User: The target is a tail assembly chaperone from a tailed phage (Caudoviricetes), possibly just one domain of it. Where does this nanobody sit on it?

Target sequence: MLDLAKIAVDPKLSQEGVWAEFWGGRFLLARRGPAYQARLGELYLEKKDLIKSDTKEGTEALMEIYQRSFADTVLLNWEGVSDEGVEIEFSPEAAFKVLSDPRLAELTTFLEQFSLNHSNYREAAEAEVADNVKSTAVS

Starting nanobody: EVKLVESGGGLVQPGGSLRLSCAASGSISIFDLMGWYRQTPGKQRDLVADILNEVNTLYGDSVKGRFTISRDNTKNTVYLQMNSLKPEDTAVYYCYGHRGLMPGYWGQGTQVTVSS

Predicted starting complex, target first:
């Protein structure tokens, strides 16, 4: 029997984010959803004349709206991220630079897939209560 | 694997019409954006039309008013109705789909030729 409460995402986790780990770095990820889609729509309309153009900049702008929307609404923070040994403090611009670097595609794929997986945004499955003290051994 | 398959290209006289279709297969995912680009030899692909989330559409200036993009998410398919075709519409037309941060997907292309 399907219990809807067990499959429901938690709105607080979706908005405030869940920490994910990748190669020792930690990334705070909101659930990709309505805020991401709304921001994507805003950027698309803002860049429409550039996207329409038959220029290299137009092609790049099309890719950037996805990267910018994710950086603005989904990747909320990180810890333990460095480049050539120099720590990088989180900012939306730093996030955008990481997300737009094609050499880092494995990381960006991980971040996106994590943010789309609803199981990461449910209330923690009730820890299996240690088996109920056995239903009374009748002894 | 996601694949994009175009159909509906061919030869047509000026003033004629064609309807291109592009179906996505392999994945049940709905693309955020689907669209059509075209390319003539020696030029970059340029936008013909695209549609984001069924609400936002863009058209290249040279096709606005003559071409109409639509999509059917139940079939994961995008369509391009091309009316009042001109010789300058002759090109290979590519279907394009994009979802999230992953690289976009391109179809193999279909030739549209408008004879003058």
């Amino acid at each position: 029997m399907l219990d809807l409460a067990k499959i429901a995402v938690d709105p607080k986790l979706s908005q405030e984010g869940v920490w994910a780990e990748f190669w020792g770095g930690r990334f705070l990820l909101a659930r990709r959803g309505p805020a991401y889609q709304a921001r994507l729509g805003e950027l698309y309309l803002e860049k429409k004349d550039l996207i329409k153009s038959d220029t290299k900049e137009g092609t790049e702008a099309l890719m950037e709206i996805y990267q910018r929307s994710f950086a603005d609404t989904v990747l909320l923070n990180w810890e333990g991220v460095s480049d050539e040994g120099v720590e990088i403090e989180f900012s939306p611009e730093a996030a955008f630079k990481v997300l737009s670097d094609p050499r880092l595609a494995e990381l960006t794929t991980f971040l996106e897939q994590f943010s789309l997986n609803h199981s990461n945004y449910r209330e923690a499955a009730e820890a299996e209560v240690a088996d109920n003290v056995k239903s009374t051994a009748v002894s | 694997e996601v694949k994009l398959v175009e159909s509906g290209g061919g030869l047509v006289q000026p003033g004629g019409s064609l309807r291109l279709s592009c179906a996505a297969s392999g994945s049940i995912s709905i693309f955020d954006l689907m669209g059509w680009y075209r390319q003539t030899p020696g030029k970059q692909r340029d936008l013909v039309a695209d549609i984001l989330n069924e609400v936002n559409t863009l058209y290249g200036d040279s096709v606005k008013g003559r071409f109409t993009i639509s999509r059917d998410n139940t079939k994961n398919t995008v369509y391009l109705q091309m009316n009042s075709l001109k010789p300058e519409d002759t090109a290979v037309y590519y279907c394009y789909g994009h979802r999230g941060l992953m690289p976009g997907y391109w179809g193999q292309g279909t030739q549209v030729t408008v004879s003058s």

Expert: On a mostly helical surface, where target L40, Y44, L62, Y66 and F70 offer nonpolar packing and R32, K48, K52 and E112 supply charge. Numbering is sequential along each chain, not an antibody scheme. Every structure and binding outcome here is predicted rather than measured.

User: If we make D50G/H98W/L101D in the binder, do we lose affinity?

Expert: Yes, predicted affinity falls sharply, and no reliable pose emerges. In the starting design, CDR2's D50 hydrogen-bonds to target Y44, while CDR3's H98 and L101 lie against target Y66, with L101 also reaching F70. Glycine removes that hydrogen-bonding side chain, tryptophan adds bulk and aspartate puts charge near target E112. Any of these could hurt.

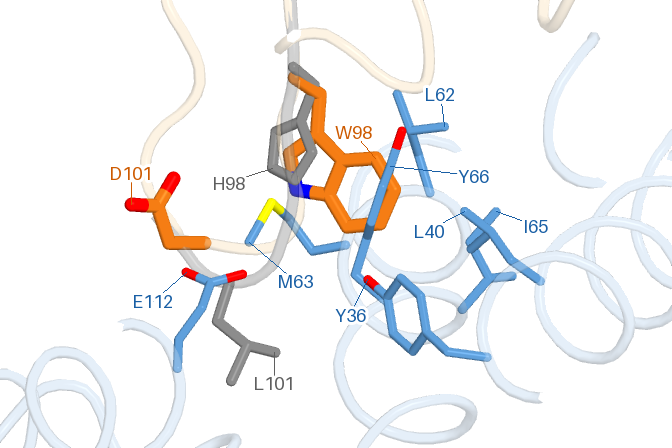
L101D and H98W laid onto the earlier pose near target M63, Y66 and E112, with old side chains gray, new ones orange and target residues blue. These views use one predicted model apiece and draw its polar contacts as dashes; the text counts only contacts that most of the models share.

User: Is T57M/L58D an improvement over the starting design?

Expert: No, it's a big predicted step backward, with no dependable pose. In CDR2, T57 only grazes target Y44, but L58 rests against target Y44, K48, I51 and K52. Aspartate may be costly to bury there despite the lysines, though methionine could share the blame.

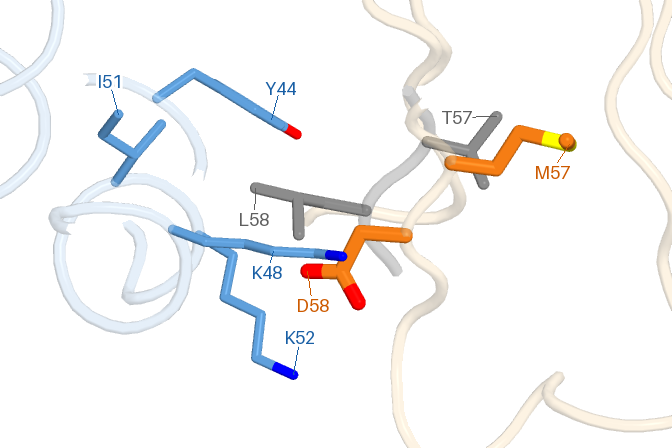
L58D and T57M beside target Y44, K48, I51 and K52.

User: Does N56G/H98F raise, lower or preserve binding?

Expert: It lowers predicted binding greatly, leaving the pose uncertain. Glycine gives up the packing of CDR2's N56 against target Y44 and L45. Phenylalanine keeps a ring where H98 meets target M63 and Y66, but lacks histidine's polar nitrogens.

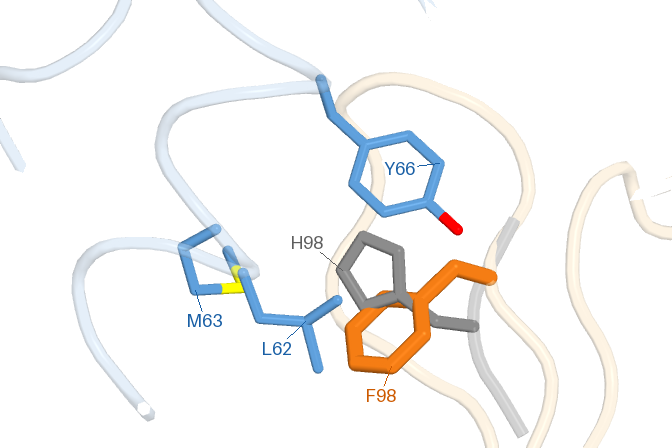
H98F near target L62, M63 and Y66.

User: Does L52S/L58I cost us affinity?

Expert: Yes, a great deal in the prediction, which finds no convincing pose. CDR2's L52 covers target L40 and Y44, and small, polar serine probably leaves them exposed. Isoleucine at 58 stays nonpolar but branches nearer the backbone.

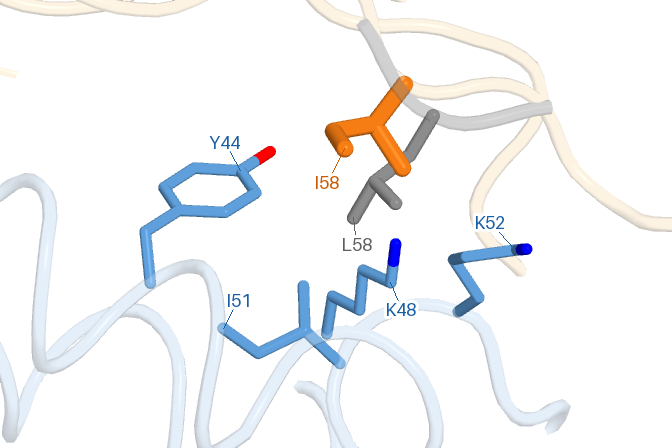
L58I next to target Y44, K48, I51 and K52.

User: Would D32V/L58M/G100V improve on the starting design?

Expert: No, it is predicted to be far worse, without a settled pose. CDR1's D32 forms a salt bridge with target R32 and a hydrogen bond to Q37, and valine can make neither. Methionine reshapes position 58, and valine may crowd CDR3, where G100 skims target Y36 and Y66.

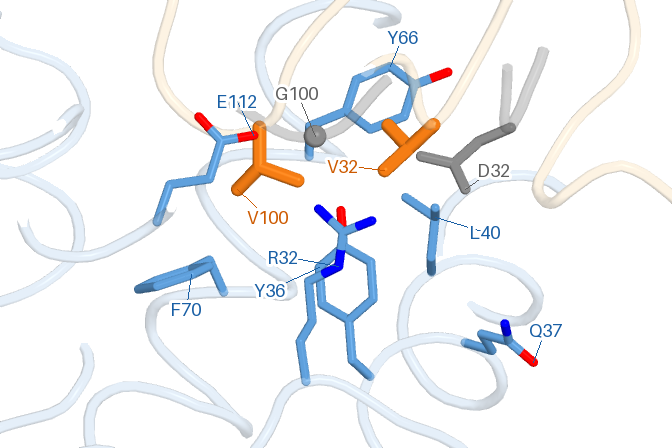
D32V and G100V among target R32, Y36, Q37 and Y66.

User: Does S29Y/E54I/N56L raise, lower or preserve binding?

Expert: It raises predicted binding, making this mutant the current lead. Binder L56 keeps asparagine's contacts with target Y44 and L45 and adds G41, although binder L33 slips off Y44. Position 29 in CDR1 and position 54 in CDR2 make no steady contact before or after. Leucine on a nonpolar helix face is therefore the likeliest contributor, though it isn't tested alone.

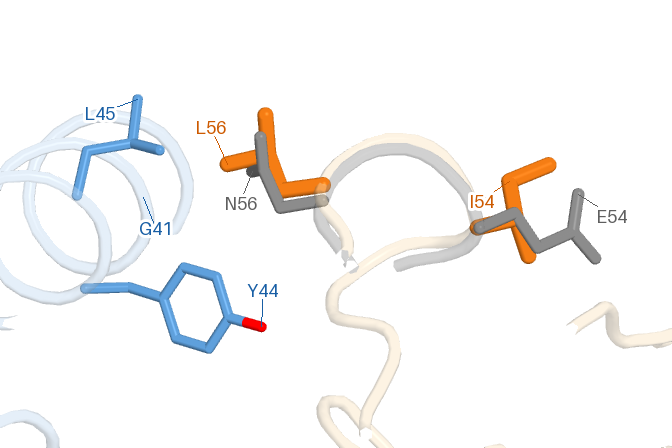
N56L and E54I with target G41, Y44 and L45.

User: If we add N53P/L58N/G100N to the current lead, do we lose affinity?

Expert: Yes, modelled affinity drops steeply, and the pose becomes unreliable. Proline removes the hydrogen bond from binder N53 to target Q37 and constrains CDR2. Asparagines replace L58, beside target Y44, and the tiny G100. Their separate effects can't be told from this mutant.

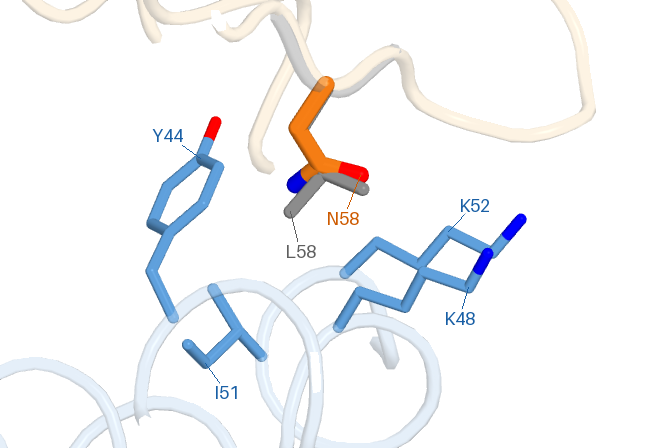
L58N laid onto the earlier pose, near target Y44, K48, I51 and K52.

User: Is D50F/L58Q/G100H better than the current lead?

Expert: No, it's a major predicted setback, with no trustworthy pose. Phenylalanine cannot reproduce D50's hydrogen bond to target Y44, glutamine puts a long polar group at 58, and histidine may not fit where G100 approaches target Y66.

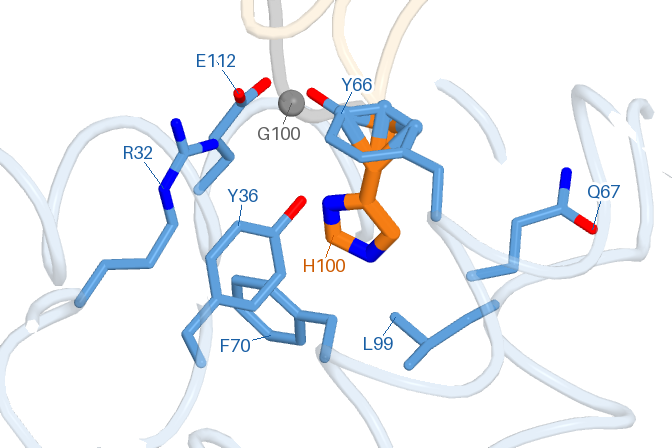
G100H near target R32, Y36, Y66 and E112.

User: What does I28K/H98V do to binding?

Expert: It lowers predicted binding severely, and no clear pose remains. Valine removes the ring that binder H98 sets against target Y66. CDR1's I28 has no steady target contact, so any harm from lysine would probably be indirect, perhaps through loop shape.

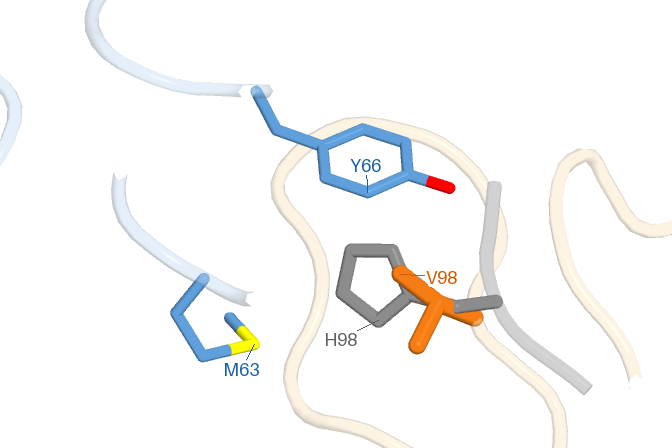
H98V beside target M63 and Y66.

User: With L58Y/G100L/L101V, do we lose affinity?

Expert: Yes, computed affinity falls a long way, with the pose unresolved. Binder positions 58 and 100 both grow, while valine shortens L101, which spans target Y66, Q67, F70, T108 and E112. Crowding and lost reach are both plausible.

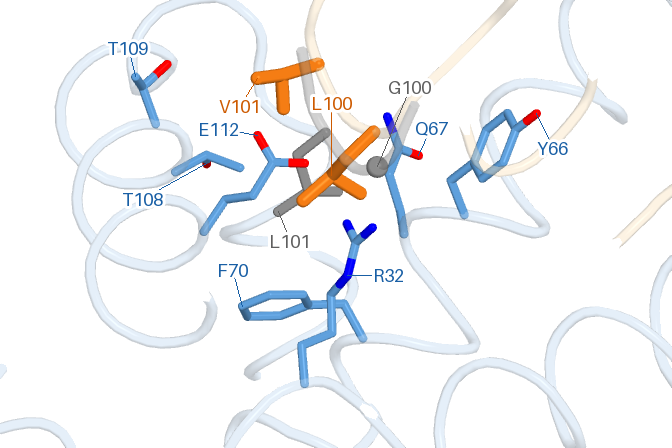
L101V and G100L among target Y66, Q67, F70, T108 and E112.

User: Is V55G/L58N/R99L an improvement over the current lead?

Expert: Yes, a predicted improvement, and it becomes the current lead. In CDR3, R99 sat near target R32, and leucine removes that likely repulsion. N58 packs less widely than leucine but keeps the backbone hydrogen bond to target Y44 and adds a bond to K48's backbone. Position 55 in CDR2 stays out of steady contact.

Elsewhere, binder Y29 reaches target L116, and binder D32 and T57 gain hydrogen bonds, while binder L101 and M102 lose theirs to target E112. No single change can claim the gain, but L58N's earlier poor showing evidently depended on its company.

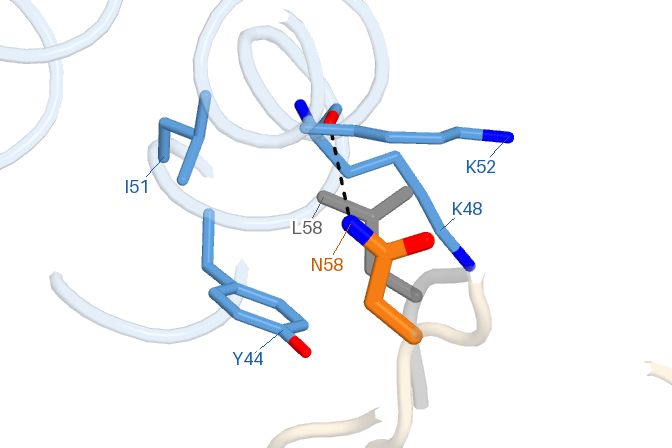
L58N with target Y44, K48, I51 and K52.

User: Does D50I/I54V/G100S raise, lower or preserve binding?

Expert: It lowers predicted binding drastically, giving no credible pose. Binder I54 only brushes target Q37 and G41, so trimming it looks mild. Likelier causes are losing D50's hydrogen bond to target Y44 or giving position 100 even a small side chain.

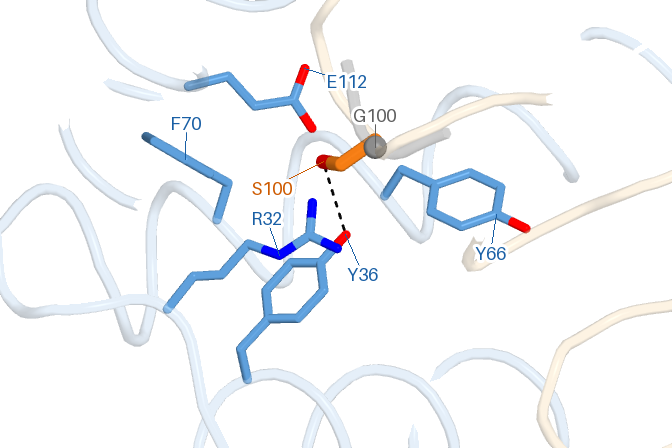
G100S near target R32, Y36, Y66 and E112.

User: If we make N53I/M102L, do we lose affinity?

Expert: No, we gain it in the prediction, and this mutant becomes the current lead. Binder I53 trades a hydrogen bond to target Q37 for packing against it. In CDR3, M102 hardly reached target T109, whereas leucine nestles against T109 and E112. Binder L99 now meets target L116, and L101 regains its backbone bond to target E112. This closer fit seems to outweigh losing binder D32's bond to target Y36 and binder Y96's contact with target L62.

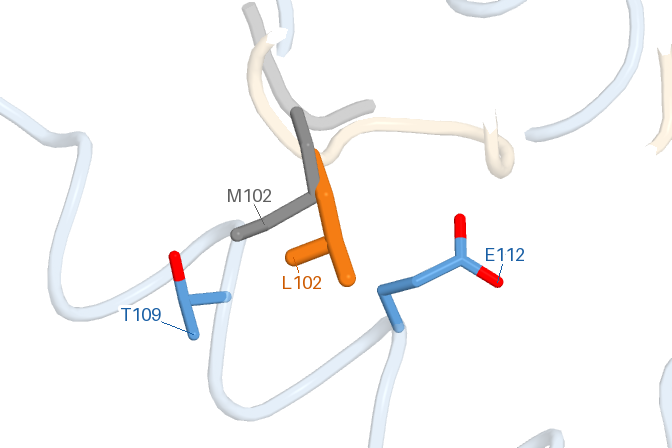
M102L beside target T109 and E112.

User: Does L33R/D50N/L56I improve on the current lead?

Expert: No, it's predicted to be much weaker, with no firm pose. All three binder positions touch target Y44. Arginine brings a long, charged side chain to CDR1, asparagine removes D50's charge, and isoleucine shifts the branching at 56. Together they may disrupt the fit around that ring.

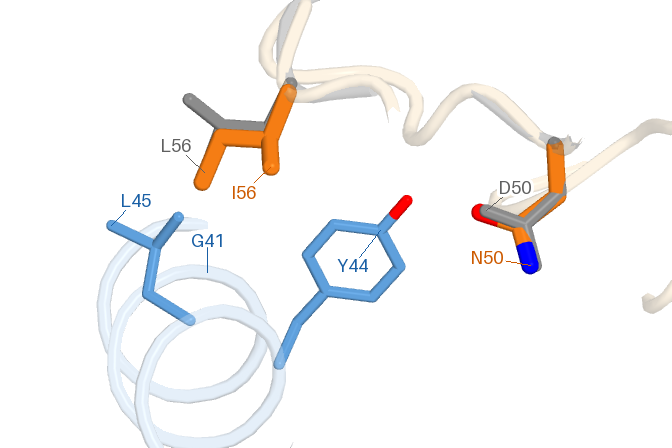
L56I and D50N laid onto the earlier pose, by target G41, Y44 and L45.

User: Does Y29A/L33I/L101F raise, lower or preserve binding?

Expert: It lowers predicted binding markedly. Binder F101 adds contacts with target M63, Y66 and L99, and I33 still meets target Y44. However, A29 nearly loses target L116, binder D32 loses its bond to target Q37, and binder L52 leaves target L40. The larger ring may gain its contacts at the expense of others.

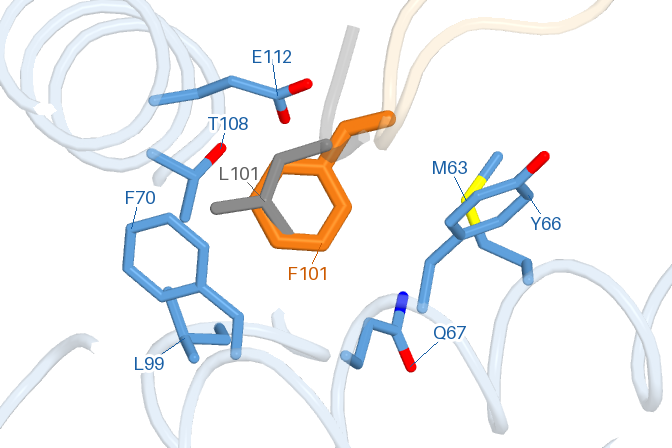
L101F among target M63, Y66, Q67, F70 and L99.

User: Do we lose affinity with Y29H/L33Y/L52W?

Expert: Yes, predicted affinity falls heavily. Binder W52 extends beyond target L40 and Y44 to L62, I65 and Y66, while Y33 meets target L62 instead of Y44. Binder H29 loses target L116, and N58 loses its hold on target Y44 and K48. The added bulk may push CDR2 out of place.

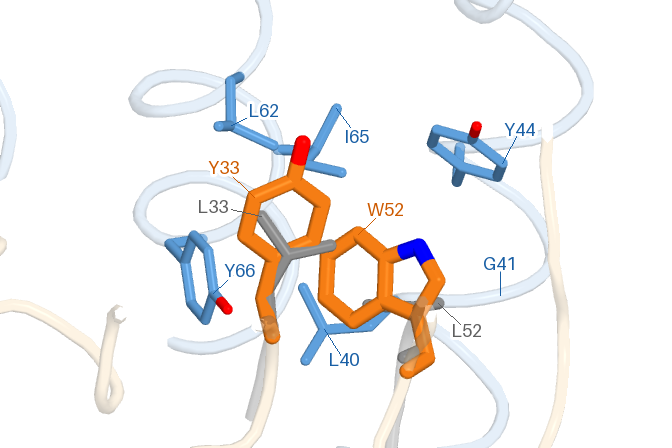
L52W and L33Y near target L40, Y44, L62, I65 and Y66.

User: Is L56F/L101F an improvement over the current lead?

Expert: No, it's a predicted step backward. Binder F56 touches the same target residues as leucine. F101 adds target Y66 and L99 but loses the backbone bond to E112, and binder D32 again loses its bond to target Q37. That loss accompanies both L101F mutants, suggesting the ring shifts the binder.

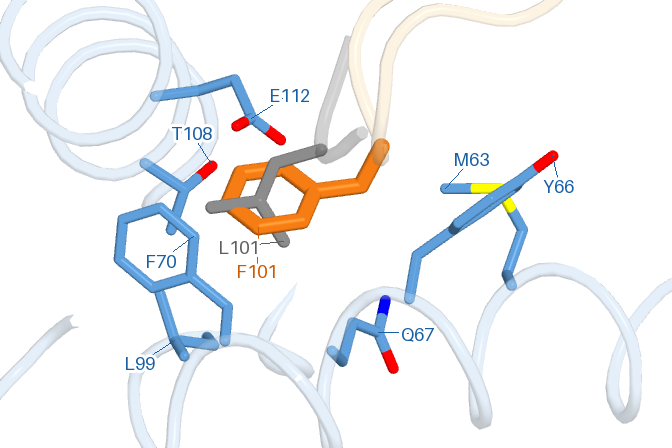
L101F beside target Y66, F70, L99, T108 and E112.

User: Does D32W/D50F raise, lower or preserve binding?

Expert: It lowers predicted binding greatly, with no reliable pose. Bulky aromatics replace both aspartates, giving up the salt bridge to target R32 and the side-chain hydrogen bonds to target Q37 and Y44. Lost polar pairing and crowding could both matter.

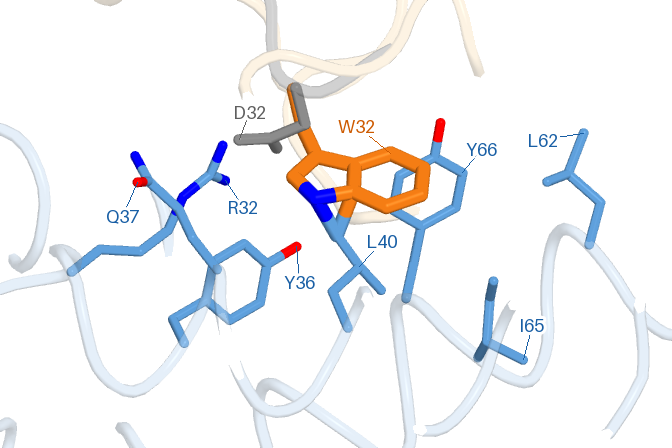
D32W among target R32, Y36, Q37, L40 and Y66.

User: Which design is best overall, and what does this target want?

Expert: The best carries S29Y/N53I/E54I/V55G/N56L/L58N/R99L/M102L. It is predicted to bind far better than the start, with a confidently modelled interface.

Final nanobody: EVKLVESGGGLVQPGGSLRLSCAASGSIYIFDLMGWYRQTPGKQRDLVADILIIGLTNYGDSVKGRFTISRDNTKNTVYLQMNSLKPEDTAVYYCYGHLGLLPGYWGQGTQVTVSS

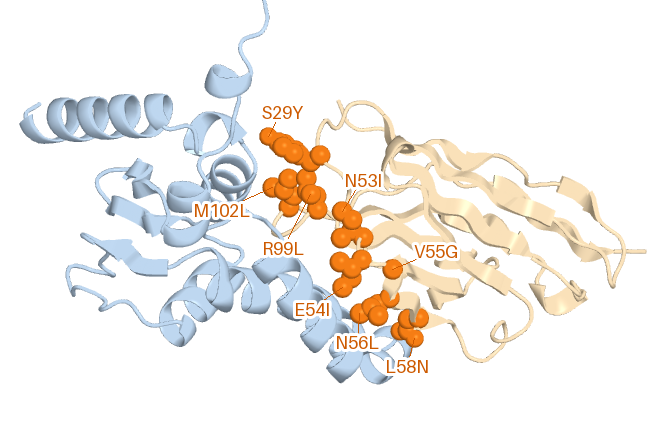
The final complex, with the target pale blue, the binder pale orange and side chains that differ from the start as orange spheres.

The predictions favor surrounding target Y44 with binder leucines at 33, 52 and 56, plus hydrogen bonds from D50 and N58. They favor keeping binder D32 paired with target R32 and Q37, and framework D61 with target K52. Binder Y29 and I53 add packing on target L116 and Q37. In CDR3, they favor H98 against target M63 and Y66, glycine at 100, and leucines at 99, 101 and 102 along target L116, F70 and T109.

They disfavor replacing binder D32, D50, H98 or G100, adding aromatic bulk at 33, 52, 56 or 101, and placing positive charge near target R32. Since every mutant combines changes, these preferences are inferences, but moderate nonpolar side chains around intact polar anchors fare best.